# Editing a minibinder against a Clostridium sigma subunit

The target was an RNA polymerase sigma subunit from Clostridium, possibly a single domain of it.

Target sequence: MKNSLEILNSNYKSEDGSFIYSLHERNHFNKDLYWEYYNAILNITESSLNKPLDKEISKMIFDTYNYFLKSIIWHLSTNDLSKIDNFPSEGINLYVERLSVRISSGYFEKRHIDECIFDEELQNPYYKAD

The site was a mostly helical surface mixing aromatic, aliphatic and polar side chains. An 89-residue minibinder lay against it, chiefly through the binder's first two helices.

Starting binder: QYDYDNKLDLALFLAKAMVDAAKVAFAVFDEEDKLESFRRELAYRLFAAAPDEESVKEAFGKFDWLGDDKDPETLEEYEEIAEEIRKKR

Co-folded model of the target and the binder:
């Protein structure tokens, strides 16, 4: 099992087996890899609490996030969501908004984000509430 | 109808979150001088998703960080670049 730092690095480098590789090189929205990346962000955010943000980690997260947003914007501008296999057209806003909150508000702004605030329609399958 | 409105609302949410992240990230990178160009590129991409000039003007009015620089020359620049992006798809 890859640790969180390995997951961030593989997405930053768009390596085979990462969420970004699946999305960009395979035109496939892999939900398991989305959650793998989401949970890596969650874990890194928790371990970064009370510390200055690490420059290299921050660059991996920001550049990956920017690349992901460019992909979403491209599909919005072409109005052709069918080009990505397994694209969650009914729930895409839930996926991208949730990830955005974890990265922007959580990691960068260091705000505590409770998992229970997210829409019940999209539950993190790897998260257990206390 | 709901198709475009939902995409614009999503795009505006994502843009706000991305700008908030960028403010922190560029400070961490010692690259605060790149924030303006980053915001402009993001706005260009979002405006390219708009189907017409009225939609661009609506997005321009709702984009909080653009509100500090809402002169007609800036709006015209965004409209031209968005049109070119749409032509290249």
């Amino acid at each position: 099992m890859k640790n969180s730092l390995e997951i961030l690095n593989s997405n930053y480098k768009s390596e085979d087996g990462s969420f970004i590789y699946s999305l960009h090189e395979r035109n496939h929205f892999n939900k398991d890899l989305y959650w793998e990346y989401y949970n890596a962000i969650l874990n890194i955010t928790e371990s970064s609490l009370n510390k200055p943000l690490d420059k290299e980690i921050s660059k991996m997260i920001f550049d990956t996030y920017n690349y992901f947003l460019k992909s979403i914007i491209w599909h919005l501008s072409t109005n052709d969501l069918s080009k990505i296999d397994n694209f969650p057209s009914e729930g895409i806003n839930l996926y991208v908004e949730r990830l955005s909150v974890r990265i922007s508000s959580g990691y960068f702004e260091k705000r505590h984000i409770d998992e229970c605030i997210f829409d019940e329609e999209l539950q993190n399958p790897y998260y257990k509430a206390d | 109808q709901y198709d475009y409105d939902n995409k614009l609302d999503l795009a505006l949410f994502l843009a706000k979150a991305m700008v908030d992240a960028a403010k922190v990230a560029f400070a961490v990178f010692d690259e605060e001088d790149k924030l303006e160009s980053f915001r402009r590129e993001l706005a260009y991409r979002l405006f390219a998703a708009a189907p017409d000039e009225e939609s661009v003007k609506e997005a321009f009015g709702k984009f909080d960080w653009l509100g500090d620089d809402k002169d007609p020359e800036t709006l015209e620049e965004y409209e031209e670049i968005a049109e070119e992006i749409r032509k290249k798809r």

All structures and changes in binding were predicted by computer, with nothing measured at the bench. Each round edited the running best binder, initially the starting design, and edits were carried forward only if predicted binding improved.

## Round 1: K7Q and A21D

In helix 1, binder Lys7 touched target Leu76 and hydrogen-bonded to Asn79, while binder Ala21 sat against target Ser104 and Phe108. Predicted binding was greatly reduced. Gln7 kept the lysine's contacts, but the binder shifted and Asp21 hydrogen-bonded to target Tyr65, Ser100 and Ser104. Burying a carboxylate may have cost more than those bonds repaid.

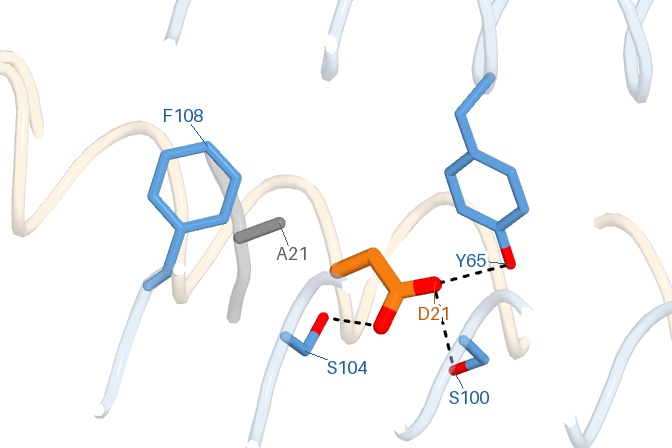
A21D is shown with the old side chain gray, the new one orange, and target Tyr65, Ser100, Ser104 and Phe108 blue. These views use one predicted model apiece and draw its polar contacts as dashes; the description keeps to bonds found in a majority of the models.

## Round 2: L10Y and R89L

Binder Leu10 in helix 1 contacted target Asn93, Val96 and Glu97; the binder's terminal Arg89 met target Trp74 and Thr78. The pair sharply reduced predicted binding. Tyr10 lay against target Leu76 instead, and Leu89 found no lasting partner. Either loss of the old contacts could have been responsible.

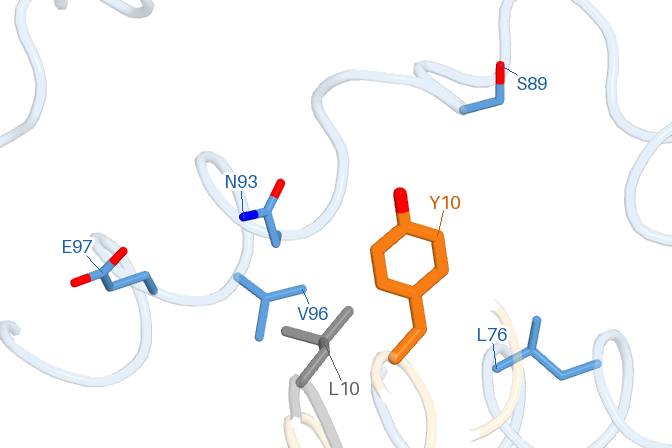
L10Y is shown with target Leu76, Asn93, Val96 and Glu97.

## Round 3: F26L and A48E

Binder Phe26 in helix 1 rested against target Phe62, whereas binder Ala48 in helix 2 had no stable contact. Predicted binding was greatly reduced, and the binder could not be placed reliably, leaving no contacts to explain why.

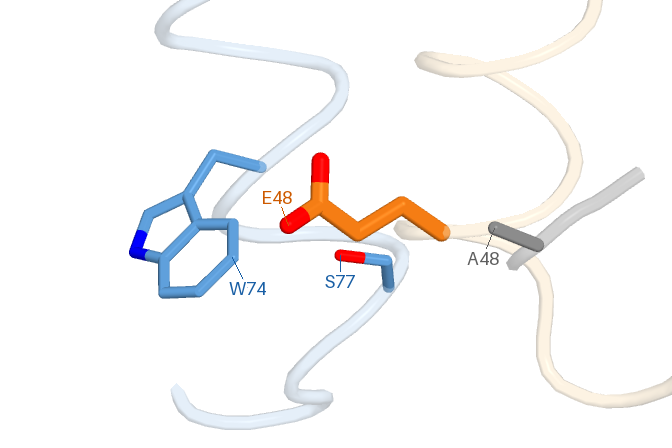
A48E, overlaid on the earlier pose, appears with target Trp74 and Ser77.

## Round 4: A17G and L46M

The backbone of binder Ala17 hydrogen-bonded to target Ser104, and binder Leu46 in helix 2 grazed target Ile73. Predicted binding was essentially unchanged. Gly17 only brushed the target and Met46 kept the light contact, suggesting that neither original side chain contributed much.

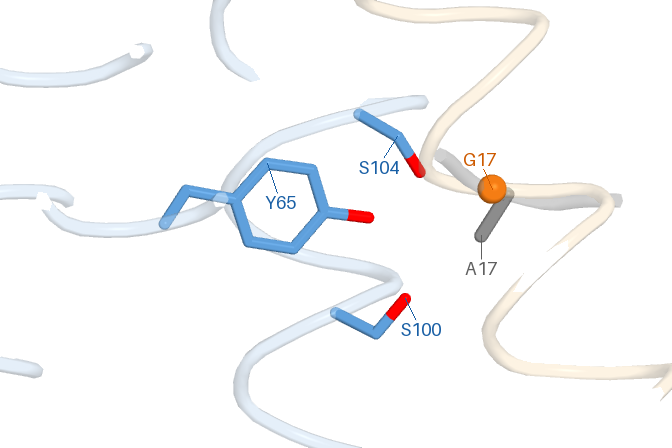
A17G is shown with target Tyr65, Ser100 and Ser104.

## Round 5: R39K and K88R

Neither binder Arg39 in helix 2 nor Lys88 in helix 4 consistently reached the target. The swaps left predicted binding about unchanged, probably because both conserved charge away from the interface. Binder Lys7 lost its hydrogen bond to target Asn79 at no evident cost.

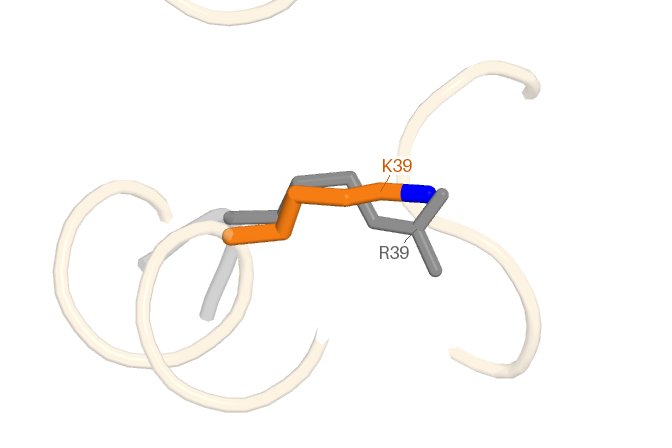
R39K is shown with no target residue close enough to draw.

## Round 6: A22G and R89V

Binder Ala22 in helix 1 touched target Phe62, and binder Arg89 lay against target Trp74 and Thr78. A large reduction in predicted binding followed, with no dependable pose. Glycine may have loosened the helix, or valine may have lacked the arginine's reach.

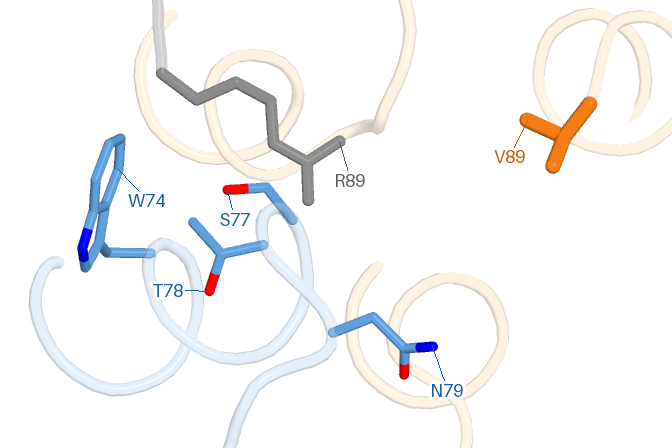
R89V, overlaid on the earlier pose, appears with target Trp74, Ser77, Thr78 and Asn79.

## Round 7: A11S, L42F and A48V

Binder Ala11 and Leu42 lightly touched target Leu76 and Ile73, respectively; binder Ala48 had no regular partner. Together the edits greatly reduced predicted binding. Phe42 pressed against target Lys70 and Ile73, while Ser11 and Val48 stayed clear. The larger ring may have crowded the interface, though its effect was not isolated.

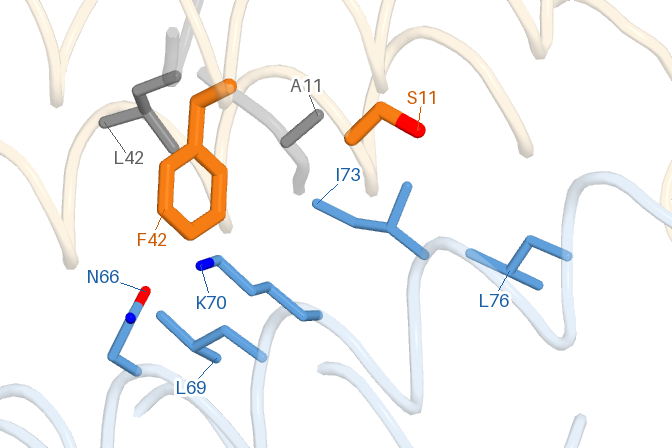
L42F and A11S are shown with target Lys70, Ile73 and Leu76.

## Round 8: Y4F, A25Y and R45L

Binder Tyr4, in a loop, had no stable contact. Binder Ala25 in helix 1 met target Phe62 and Phe108, and binder Arg45 in helix 2 lay against the like-charged target Lys70. Predicted binding improved, making this the running best.

In a shifted pose, Tyr25 added target Ser58 and Lys59, Leu45 added target Ile73 and Trp74, and Phe4 remained unengaged. Better filling of the surface and relief of charge repulsion were both plausible causes.

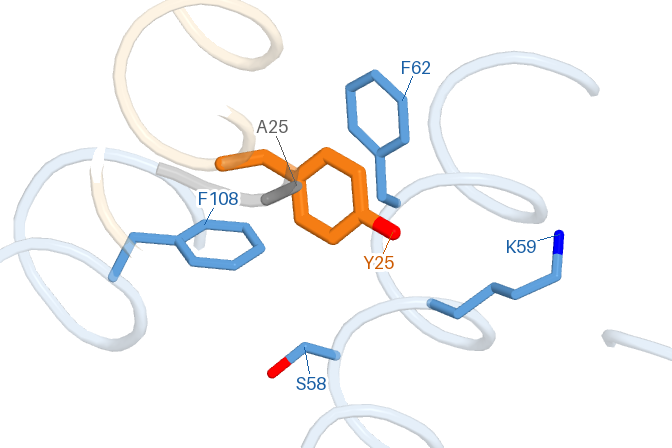
A25Y is shown with target Ser58, Lys59, Phe62 and Phe108.

## Round 9: K7E, L14A and A17L

Along helix 1, binder Leu14 nestled against target Ile72, Ile73 and Val96, while binder Lys7 and Ala17 only skimmed the surface. Predicted binding was roughly unchanged. Glu7 met target Leu76, Ala14 met target Leu69 and Ile73, and Leu17 met target Ser100. Bulk gained at position 17 may have offset that lost at 14.

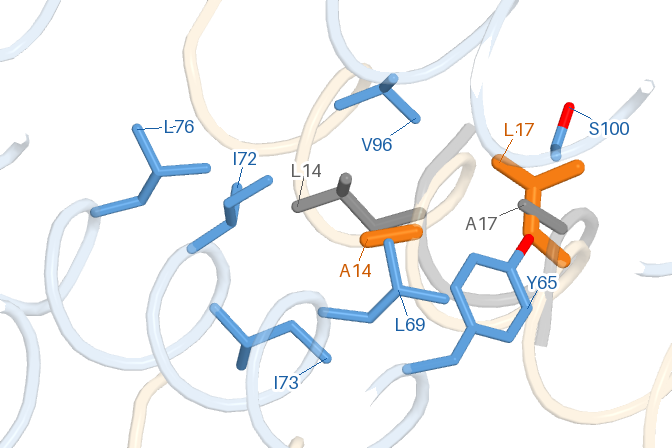
L14A and A17L are shown with target Leu69, Ile72, Ile73, Val96 and Ser100.

## Round 10: L14M, M18V and A22I

Binder Leu14 contacted target Ile72, Ile73 and Val96; binder Met18 lay along target Asn66, Leu69 and Lys70; and binder Ala22 faced target Phe62. Predicted binding was sharply reduced, and no reliable pose emerged. Valine and isoleucine branch near the backbone and may have fitted this helix face poorly.

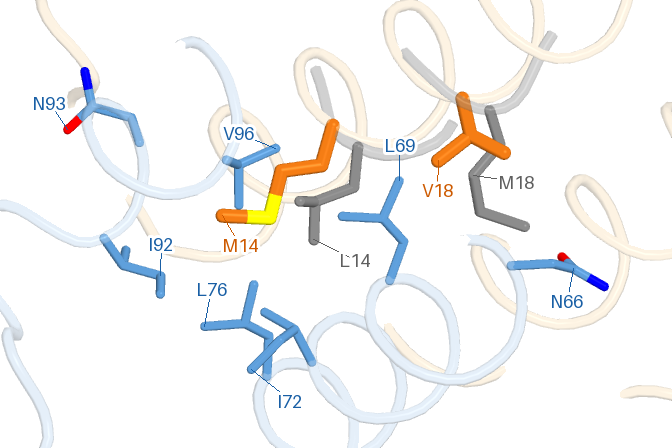
L14M and M18V are shown with target Asn66, Leu69, Ile72 and Val96.

## Round 11: Q1R and A21K

Binder Gln1 had no settled contact, and binder Ala21 now sat against target Phe62 and Tyr65. These edits greatly reduced predicted binding. Arg1 only grazed the target, while Lys21 left target Phe62 and extended to Ser100, Ile103 and Ser104. As with aspartate, a charge in this enclosed position was a likely liability.

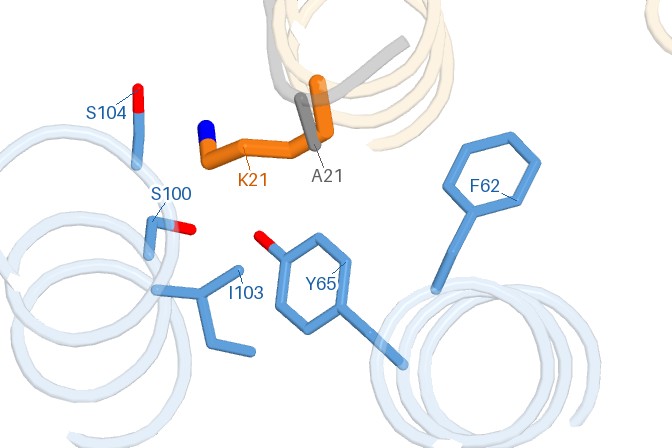
A21K is shown with target Phe62, Tyr65, Ser100, Ile103 and Ser104.

## Round 12: A21V, Y25F and A43L

Binder Ala21 and Tyr25 both bordered target Phe62, whereas binder Ala43 in helix 2 was off the interface. Predicted binding stayed about unchanged. Val21 added target Ser100, Phe25 retained the tyrosine's partners, and Leu43 stayed clear. Position 21 apparently tolerated a small nonpolar group, and the hydroxyl at 25 seemed dispensable.

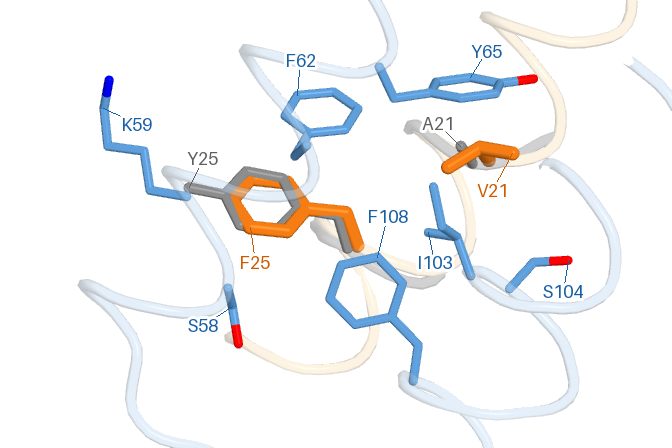
Y25F and A21V are shown with target Ser58, Lys59, Phe62, Tyr65 and Phe108.

## Round 13: Y2E, A22N and E31D

Binder Tyr2, in the opening loop, touched target Leu76; binder Ala22 met target Phe62; and binder Glu31 formed a salt bridge with target Lys55. The result was greatly reduced predicted binding and an uncertain pose. Polar replacements facing nonpolar residues, or the shorter reach of aspartate, might have been responsible.

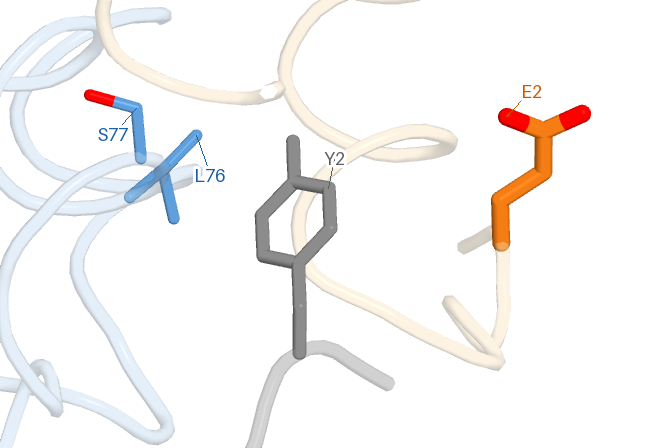
Y2E, overlaid on the earlier pose, appears with target Leu76 and Ser77.

## Round 14: M18F and A22M

Binder Met18 ran along target Asn66, Leu69 and Lys70, and binder Ala22 adjoined target Phe62. Predicted binding was reduced by a wide margin. Both new side chains met target Phe62, while binder Ala48 and Ile85 lost target Trp74. The added bulk may have levered the binder off that distant patch.

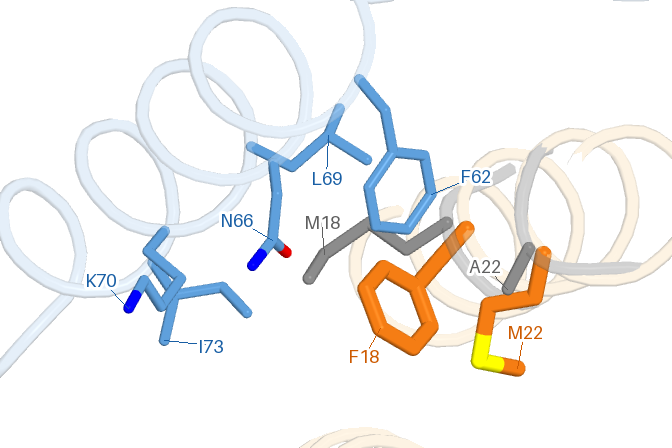
M18F and A22M are shown with target Phe62, Asn66, Leu69 and Lys70.

## Round 15: V24A, F29S and F38E

Binder Val24 touched target Ser104, Phe108 and Glu109; binder Phe29 met target Lys55 and Ser58; and binder Phe38 in helix 2 covered target Phe62 and Asn66. Predicted binding was greatly reduced. Ala24 kept only target Phe108, and Ser29 disengaged. Glu38 gained a hydrogen bond to target Asn66 and a salt bridge to Lys70, which apparently could not replace the lost nonpolar packing.

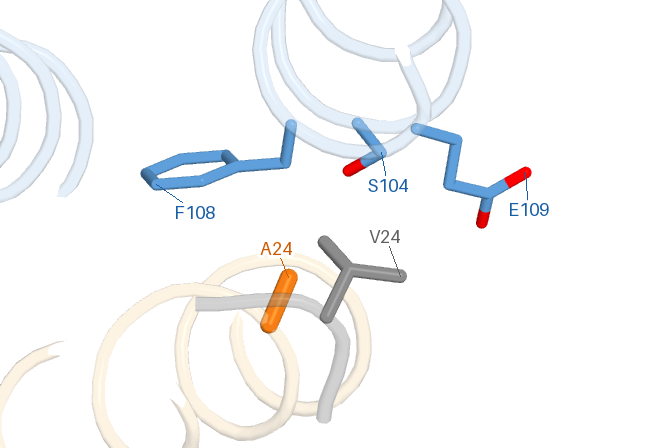
V24A is shown with target Ser104, Phe108 and Glu109.

## Round 16: K7P and A50F

Binder Lys7 grazed target Leu76, and binder Ala50, in the loop after helix 2, had no lasting contact. The pair improved predicted binding and joined the running best. Phe50 lay against target Leu76 and Ser77, Pro7 remained marginal, and binder Phe4, Ala11 and Leu14 gained contacts. The ring probably extended the interface, though proline may also have settled the start of helix 1.

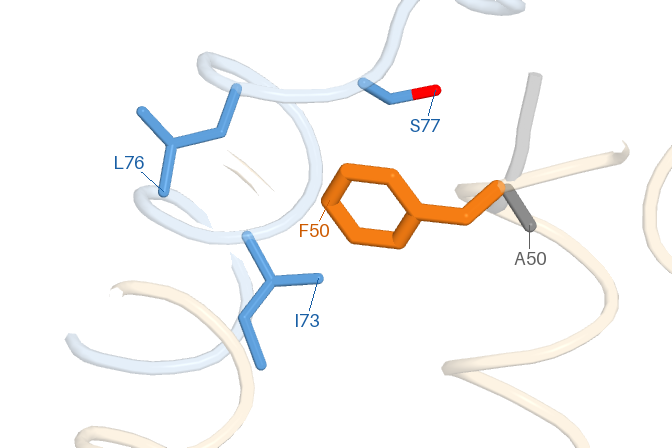
A50F is shown with target Ile73, Leu76 and Ser77.

## Round 17: A21V and F26Y

Binder Ala21 touched target Phe62 and Tyr65, while binder Phe26 no longer had a stable contact. Predicted binding was practically unchanged. Val21 again added target Ser100 and Tyr26 reached target Phe62, but binder Val28 and Phe29 lost target Leu53, perhaps cancelling any gain.

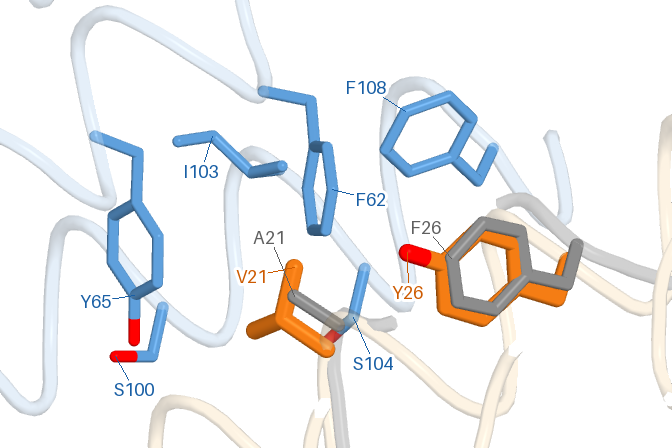
A21V and F26Y are shown with target Phe62, Tyr65, Ser100 and Phe108.

## Round 18: F29Y, A49R and I85Y

Binder Phe29 covered target Leu53, Asp54, Lys55 and Ser58. Binder Ala49 and Ile85 touched target Trp74, with the alanine's backbone hydrogen-bonding to target Ser77. The edits reduced predicted binding. Tyr29 and Arg49 hydrogen-bonded to target Ser58 and Ser77, respectively, but Tyr29 left target Leu53 and Asp54, and binder Tyr85 and Arg89 lost target Trp74. The lost packing probably outweighed the polar contacts.

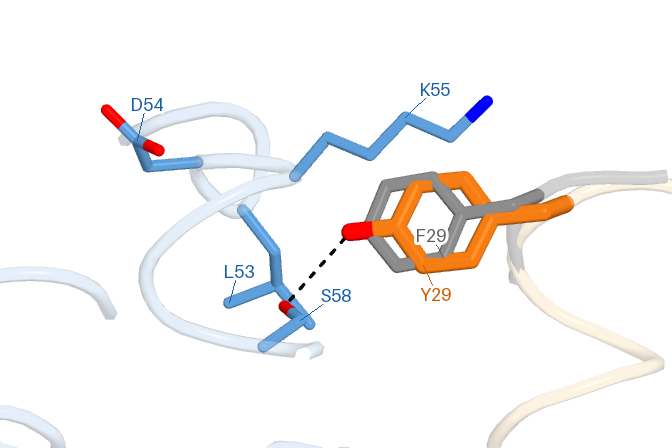
F29Y is shown with target Leu53, Asp54, Lys55 and Ser58.

## Round 19: L10G and L45K

Binder Leu10 contacted target Leu76 and Ile92, and binder Leu45 lay against target Lys70, Ile73 and Trp74. Predicted binding was reduced. Gly10 merely brushed target Leu76, while Lys45 lost target Ile73 and returned a positive charge beside target Lys70. Either change could have hurt.

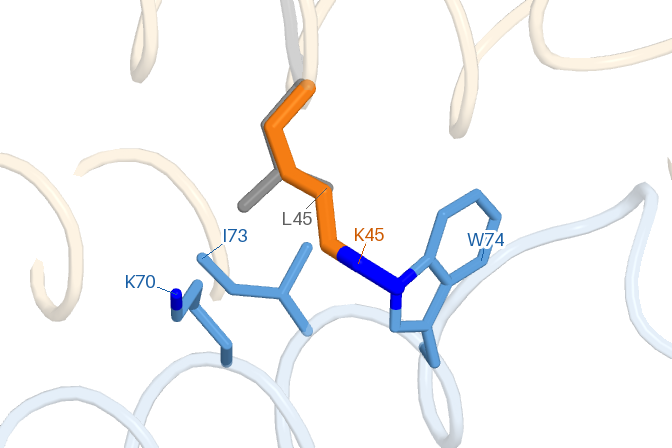
L45K is shown with target Lys70, Ile73 and Trp74.

## The best design

The best design came from round 16 and carried Y4F, K7P, A25Y, R45L and A50F. Its predicted binding was improved over the start, and its interface was modelled with confidence.

Final binder: QYDFDNPLDLALFLAKAMVDAAKVYFAVFDEEDKLESFRRELAYLLFAAFPDEESVKEAFGKFDWLGDDKDPETLEEYEEIAEEIRKKR

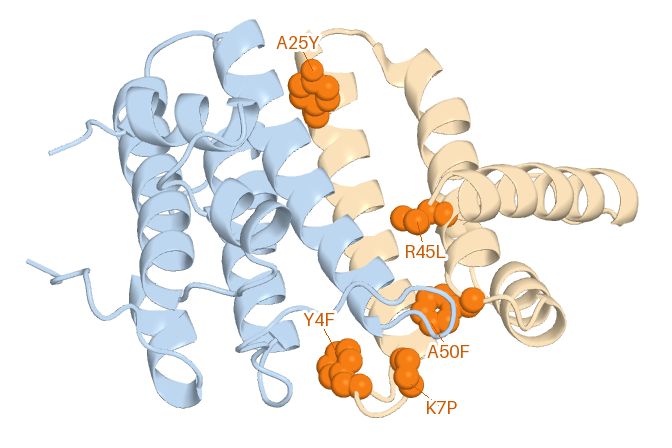
The final complex is shown with the target pale blue, the binder pale orange, and side chains that differ from the start as orange spheres.

## What this target wants

The predictions favored a largely nonpolar face on helix 1. Binder Leu10, Phe13, Leu14 and Met18 covered the patch around target Leu69, Ile73, Leu76 and Val96. Beside target Phe62, they favored alanine or valine at binder position 21, alanine at 22, and tyrosine or phenylalanine at 25, flanked by binder Val24, Phe29 and Phe38. Near target Trp74 and Leu76, the favored design had leucine at 45 and phenylalanine at 50. Its salt bridges lay at the edges, from binder Glu31 and Arg89 to target Lys55 and Asp80, respectively.

The predictions argued against charge at 21, positive charge at 45, replacing binder Leu10, Met18, Ala22 or Arg89, and trading nonpolar packing for polar bonds. Because every round combined edits, these preferences for individual positions remained inferences.